The target is a class IV aminotransferase from Actinomycetota.

Target sequence: MLPRTEIDGHAPSAAEVLPAALVNYGHVTVMQVRDRAVRGLDLHLSRLDAANRELFGSGLDGERVRDHIRHALGDTADATVRVTVFRGAESDDVSVMVTVRPPEEAARTPQKLRSVVYLRPVPHIKHTGTFAQIHYGRAAEREGFDDALLVDHEGVVSEAGIANVLCHDGDTFVWPDAPALPGITMRLLDRAGLGARRRTVRLADLPSFAAVFVTNSRGVSPVGRVDDRTVPQNPEIAERLVGLYESIPWDPL

Starting minibinder: MTPEEKAINWVIAISEQDPELFQELLAVAKESLAEAGEEANSENAFNLTVEFFEDWFEQNKDLSDDEVYEKAMALLDDPDELFRQLRAFAKRRS

Predicted structure:
């Protein structure tokens, strides 16, 4: 279906959306809604509040955000919801934009990642400065890959274009110890008892892991290829990860 | 949704998901504004882009929501045709 957008609880005019469309200074969160509930609602709201304090100098009331999400959803039970926070034309307060789109699921097929030397600026914020991730992601797609894999000049892995990277070394799960967005799915898996360790992960070492995954708002997906190299698949590890993810409770909106 | 609401939502989605295409739309809109003797700034280019999609959704108002969505996606996948239609709209408008 066509996307539906509200700004501060009403259908926006072109003038109201123009700052968000032309000035990429703001922050976002994306969530899957099922039966009008979300995983990690508290984490989404706290991340928005923290980003708002850093970018705009004041907190963002979580109940305001929840009210706007509920209003934009209307009777819709299942959706992808994007919340974008930006400064409106008057610049004294922020606008809360909520976009409702069809629900999305994590890919089941092994993903193919194309490495690129790039690190997100201000990586702890999910900001609207996403040109590079989109550009590199589309370049990867034109080469037959599913997403970009972001590495530094020494080949240290940080994250994928639209996801965190999670590895398994045969004994334990591993998050890359590099600057990256602490994604909500990553935080939820840790809270649910994933037991992951933080270690430096190098591009050259990815084929040596027992399994590699990507995680984002859609869930978890296995990685089967990085550049020209096959990455091992481990169905038992994948099953454990998916089972843990599916065990995460849904919070009513 | 009205055609205007559909157009605004569509332009928001393009700006968020395909910034390269969005910038190309603005560039084509600026060229069209300049040819019409209008001020070719980003605000005017954005407004022209919204007007174009509003007209496009109005012309497709007899289609179901699913049919309109598929047709709109097909247009975005064909940038040459998209830009041809934008330029043609700008000429009819001026």
């Amino acid at each position: 279906m066509l996307p539906r957008t509200e700004i501060d609880g009403h259908a926006p005019s072109a003038a109201e959306v123009l700052p968000a469309a032309l000035v990429n200074y703001g922050h976002v969160t994306v969530m899957q809604v099922r039966d009008r509930a979300v995983r990690g609602l508290d984490l989404h709201l706290s991340r928005l509040d923290a980003a708002n304090r850093e970018l705009f100098g004041s907190g963002l009331d979580g109940e305001r955000v929840r009210d706007h999400i509920r209003h934009a959803l209307g009777d819709t039970a299942d959706a992808t919801v994007r919340v974008t926070v930006f400064r409106g034309a008057e610049s004294d307060d922020v606008s809360v934009m909520v976009t409702v789109r069809p629900p999305e699921e994590a890919a089941r097929t092994p993903q193919k990642l194309r490495s690129v030397v790039y690190l997100r600026p201000v990586p702890h914020i999910k900001h609207t400065g996403t040109f590079a991730q989109i550009h590199y992601g589309r370049a990867a797609e034109r080469e037959g890959f599913d997403d970009a894999l972001l590495v530094d000049h020494e080949g240290v892995v940080s994250e994928a274009g639209i996801a965190n990277v999670l590895c398994h070394d045969g004994d334990t799960f591993v998050w890359p110890d590099a600057p990256a967005l602490p994604g909500i799915t990553m935080r939820l898996l840790d809270r649910a008892g994933l037991g992951a360790r933080r270690r430096t992960v190098r591009l050259a070492d990815l084929p040596s892991f027992a399994a590699v995954f990507v995680t984002n708002s859609r869930g978890v997906s296995p990685v089967g290829r990085v550049d020209d190299r096959t990455v091992p698949q481990n169905p038992e590890i994948a099953e454990r990860l998916v089972g843990l993810y599916e065990s995460i409770p849904w919070d009513p909106l | 949704m009205t055609p205007e609401e559909k157009a605004i939502n569509w332009v928001i989605a393009i700006s968020e998901q395909d910034p390269e295409l969005f910038q190309e739309l603005l560039a084509v809109a600026k060229e069209s504004l300049a040819e019409a003797g209008e001020e070719a700034n980003s605000e005017n280019a954005f407004n022209l882009t919204v007007e174009f999609f509003e007209d496009w959704f109005e012309q497709n108002k007899d289609l179901s929501d699913d049919e309109v969505y598929e047709k709109a996606m097909a247009l975005l996948d064909d940038p040459d045709e998209l830009f041809r239609q934008l330029r043609a709209f700008a000429k009819r408008r001026s």

Nothing here is measured: all structures and all effects on binding are computed predictions.

## Variant 1: E16L

Q: Could you tell me whether the binder mutation E16L is likely to hurt the interaction?

A: No, predicted binding stays about the same. In helix 1, E16 forms a salt bridge with target R82. Leucine gives up the charge but still lies against R82 and also reaches target M97. Nearby, binder I8 and N9 lose contacts while M1 and I12 gain some, so the changes may offset one another. The starting design remains the template, the design on which the next variant is built.

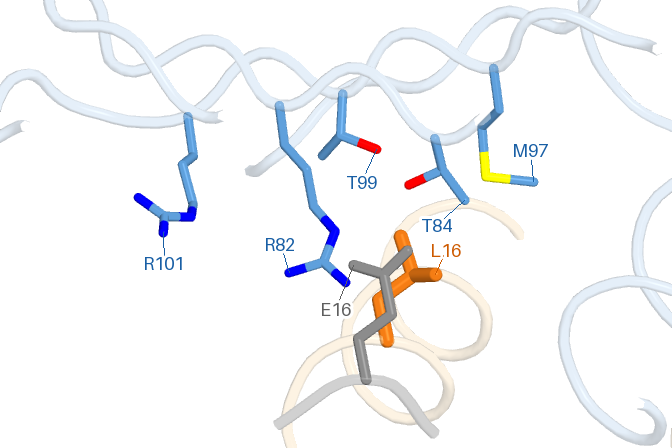
E16L beside target R82, T84, M97, T99 and R101, with the old side chain gray, the new one orange and target residues blue. In every panel, a dashed line is a polar contact in that particular model; the description keeps to bonds found in a majority of the models.

## Variant 2: E16Q and Y69E

Q: Should the pair E16Q and Y69E be avoided?

A: No, it is predicted to boost binding. Glutamine stays against target R82 without the salt bridge. In helix 4, glutamate keeps the tyrosine's contacts with target M1 and L2 and adds a hydrogen bond to that methionine's backbone. The mutations arrive together, so neither can take the credit alone. Both enter the template.

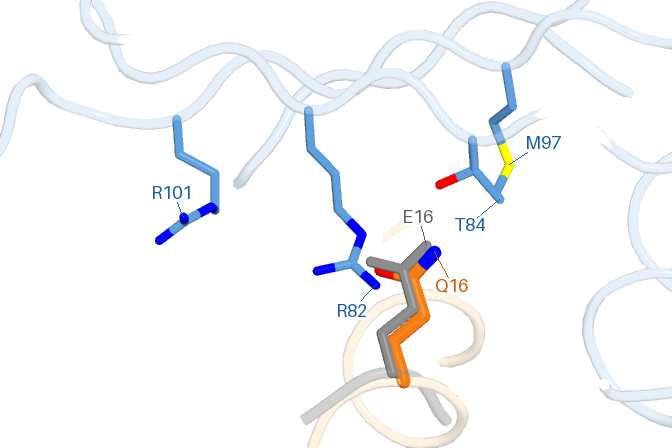
E16Q with target R82, T84, M97 and R101.

## Variant 3: M1V

Q: Would the M1V variant bind the target less well than the template?

A: Yes, less well in the model. The binder's first residue rests on target L2 as methionine, but finds no lasting partner as valine, perhaps because the branched side chain is too short. Binder N9 also loses a hydrogen bond to target T5. The template keeps M1.

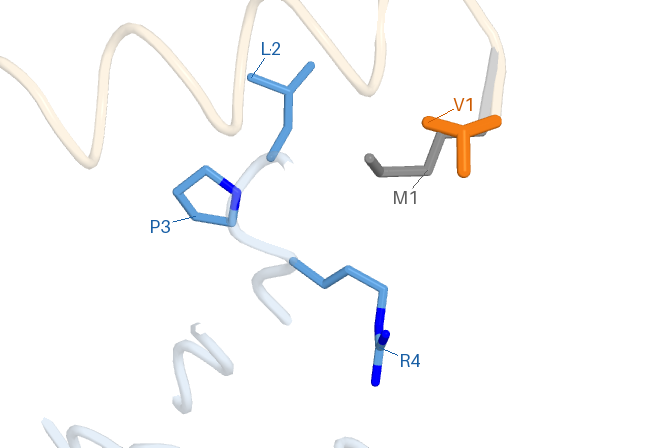
Binder M1V near target L2, P3 and R4.

## Variant 4: E69L

Q: Should E69L go into an affinity-maturation round?

A: It is optional; predicted binding seems unaffected. Leucine still touches target L2 but loses both the packing and the backbone hydrogen bond with target M1. This suggests that the hydrogen bond is dispensable. The template retains E69.

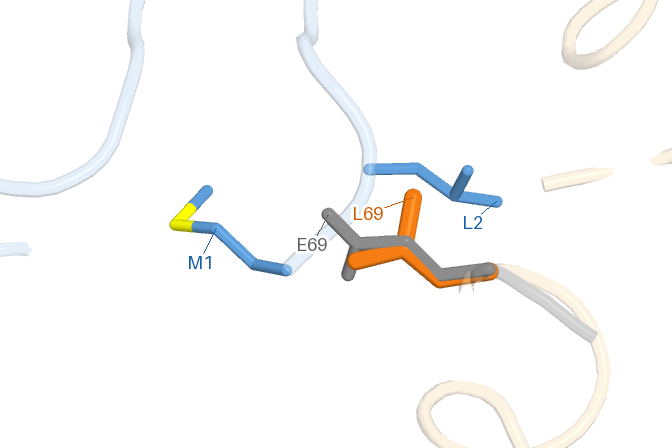
E69L alongside target M1 and L2.

## Variant 5: S15K

Q: I'm curious: does S15K leave the target bound more firmly than the template does?

A: Yes, more firmly, by prediction. Serine in helix 1 simply touches target A21. Lysine keeps that contact and adds hydrogen bonds to target N24 and the backbone of A20 and A21. Its length probably carries the amino group to acceptors that serine cannot reach. Elsewhere, binder S42 meets target L22, and binder N9 loses a hydrogen bond to target T5. S15K is carried forward.

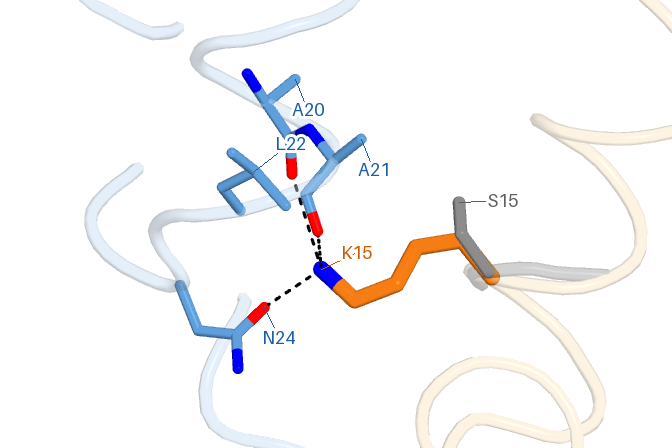
S15K among target A20, A21, L22 and N24.

## Variant 6: K6H and I8Y

Q: Could you let me know whether K6H with I8Y is likely to hurt the interaction?

A: Yes, it is predicted to hurt badly. In the template, binder K6 lies against target L2, and binder I8 against target P12, S13 and A14. The variant cannot be placed reliably on the target, so its contacts are unknown. Tyrosine may be too bulky for the isoleucine's site, but histidine could also be responsible. Neither is kept.

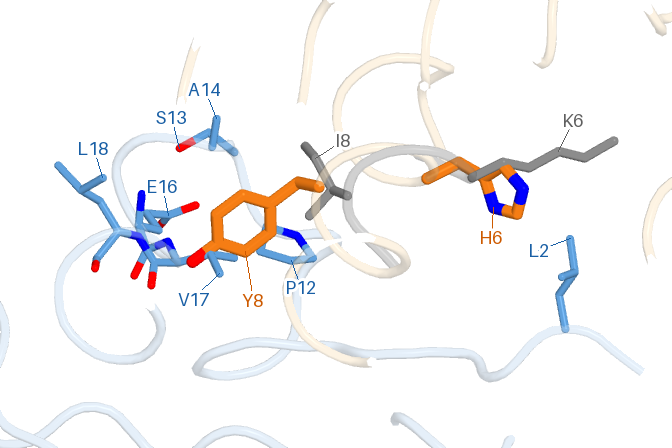
K6H and I8Y, overlaid on the template's pose, with target L2, P12, S13, A14, E16, V17 and L18.

## Variant 7: F22D

Q: Should F22D be avoided?

A: Yes, modelled binding drops sharply. F22 in helix 2 covers target A21 and L22, whereas aspartate makes no persistent contact. A small charged group is probably a poor substitute for a ring on this nonpolar patch. Binder K6, I12 and K15 lose contacts too. The template keeps F22.

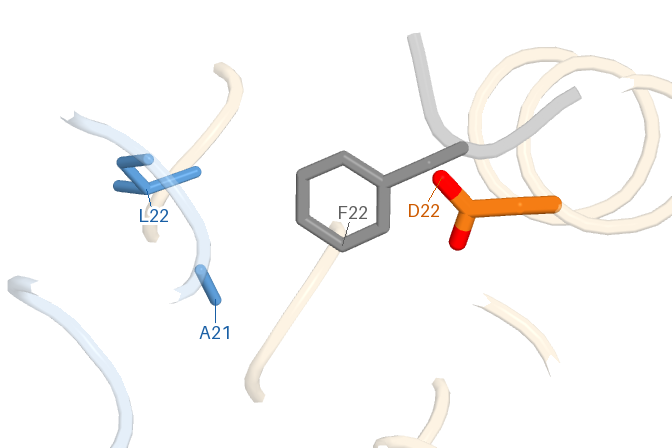
F22D opposite target A21 and L22.

## Variant 8: I12V

Q: Would the I12V variant bind less well than the template?

A: No, it is expected to bind better. Isoleucine in helix 1 sits against target T5, V17 and M97, and valine, one carbon smaller, keeps the latter two. No new contact explains the gain, though the smaller side chain may fit more comfortably. I12V joins the template.

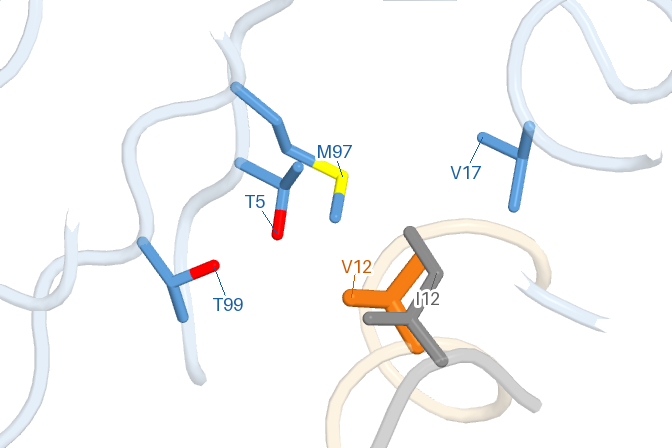
I12V with target T5, V17, M97 and T99.

## Variant 9: D18G and L26K

Q: Do D18G and L26K belong in an affinity-maturation round?

A: No; together they severely undermine predicted binding. Glycine removes the salt bridge from binder loop residue D18 to target R138, although the backbone of binder Q17 picks up a hydrogen bond to that arginine. In helix 2, L26 only grazes target L22, and lysine holds no contact. The lost charge pair is a plausible cause, but a looser loop or a disturbed helix 2 could contribute. The template is unchanged.

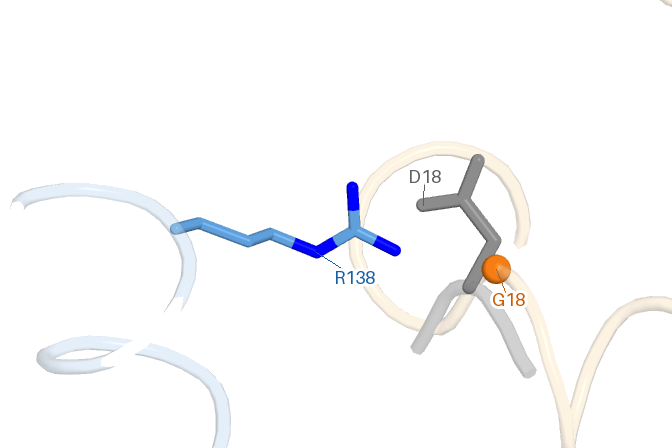
D18G next to target R138.

## Variant 10: P19L

Q: I'd appreciate your insight: does P19L hold the target more firmly than the template does?

A: No, about as firmly in the model. Proline and leucine both lean on target I134 from the start of helix 2, so either nonpolar side chain seems adequate. P19 stays.

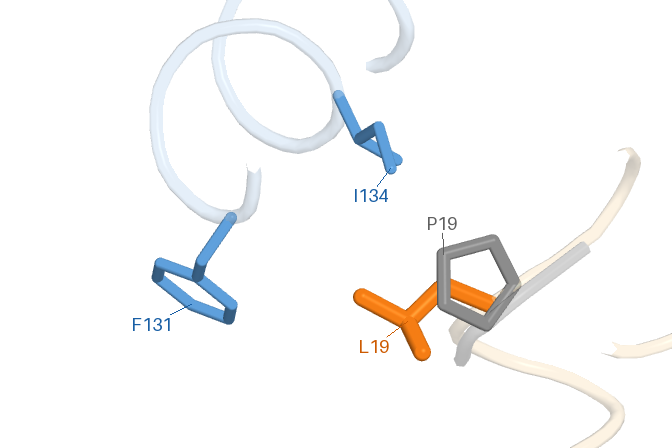
P19L near target F131 and I134.

## Variant 11: N9S

Q: Would you mind telling me whether N9S is likely to hurt the interaction?

A: No, it is actually predicted to help. Asparagine in helix 1 hydrogen-bonds to the backbone of target P3 and T5. Serine keeps the T5 backbone bond and the packing against target R4 but lets go of P3, while binder M1 leaves target L2. These losses do not explain the improvement; a compact polar group may simply fit more easily. N9S enters the template.

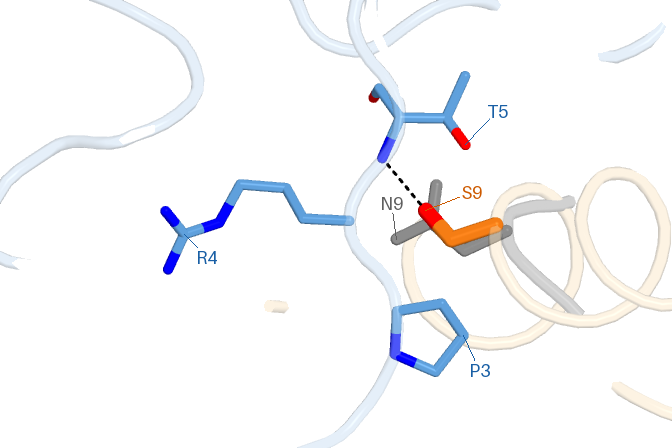
N9S beside target P3, R4 and T5.

## Variant 12: E69L on the current template

Q: With K15, V12 and S9 now in the binder, should E69L be avoided?

A: Not necessarily; it is again neutral in the prediction. This time leucine touches both target M1 and L2, though it lacks the hydrogen bond to the M1 backbone, and binder W10 loses contact with target L2. The template still carries E69.

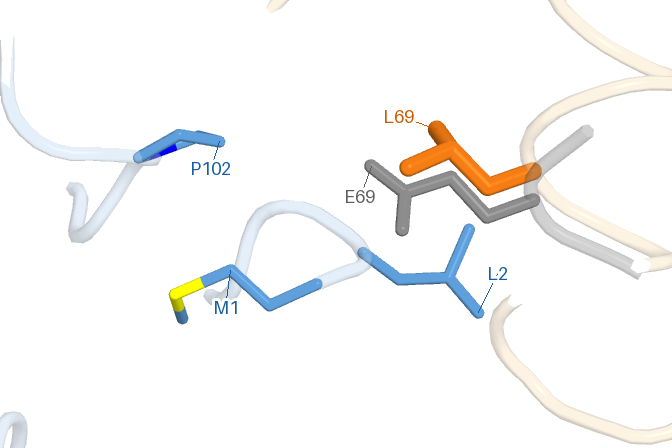
E69L with target M1, L2 and P102.

## Variant 13: Q17E and N47Y

Q: Would a variant with Q17E and N47Y bind less well than the template?

A: No, its computed binding is better. In helix 1, glutamate stays against target R101 but loses glutamine's hydrogen bond. In helix 3, asparagine only brushes target A14, whereas tyrosine lies across A14 and A15. Broader nonpolar packing may help, as may charge attraction to the arginine, but the two mutations are not tested separately. Both are carried forward.

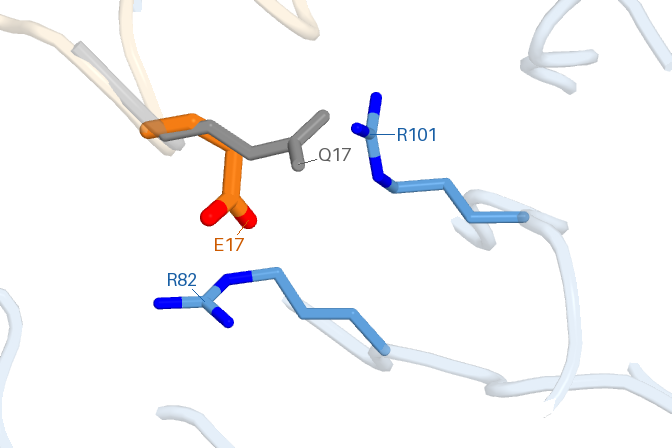
Q17E near target R82 and R101.

## Variant 14: V12A

Q: Should V12A go into an affinity-maturation round?

A: No; it seems to weaken predicted binding. In this template, valine touches target T5, V17 and M97, and alanine no longer reaches M97. Binder K15 and Q16 gain hydrogen bonds, while K6 and Y47 lose contacts. Read with I12V, this suggests a size optimum, with isoleucine too large and alanine too small. V12 stays.

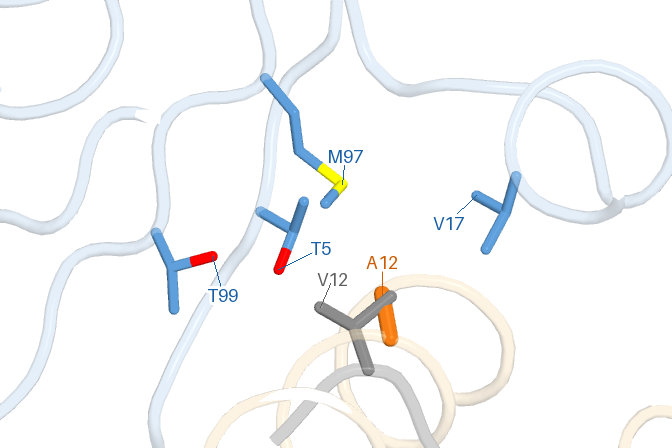
V12A among target T5, V17, M97 and T99.

## The resulting design

The best design overall is variant 13, which carries N9S, I12V, S15K, E16Q, Q17E, N47Y and Y69E. It is predicted to bind far better than the start, and its interface is modelled with confidence.

Final sequence: MTPEEKAISWVVAIKQEDPELFQELLAVAKESLAEAGEEANSENAFYLTVEFFEDWFEQNKDLSDDEVEEKAMALLDDPDELFRQLRAFAKRRS

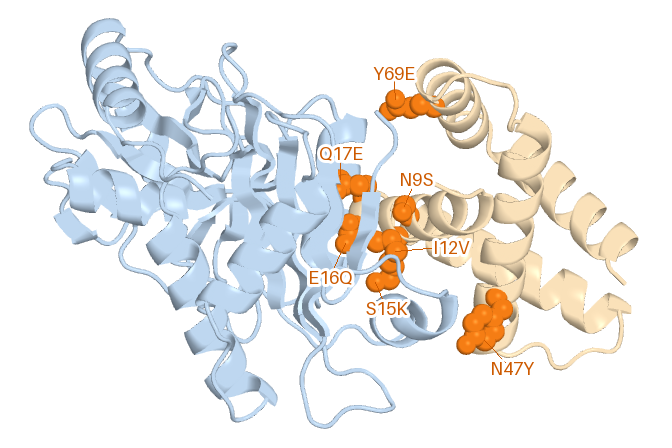
The final complex, with the target pale blue, the binder pale orange and side chains that differ from the start as orange spheres.

## What this target wants

Binder helix 1 carries much of the interface. Here the predictions favor a small polar residue at position 9 beside the target T5 backbone, valine at 12 against target V17 and M97, and a long hydrogen-bond donor at 15 reaching target N24. Binder K6, I8 and W10 supply further packing.

The target's nonpolar stretch from A14 to L22 is covered largely by the binder's aromatic F22, F46 and Y47, while acidic D18 pairs with target R138. Y47 with E17, and Q16 with E69, are favored as pairs. Binder positions 16, 19 and 69 appear tolerant, each accepting leucine.

The predictions argue against aspartate at binder position 22, alanine at 12 and valine at 1, and against combining K6H with I8Y or D18G with L26K.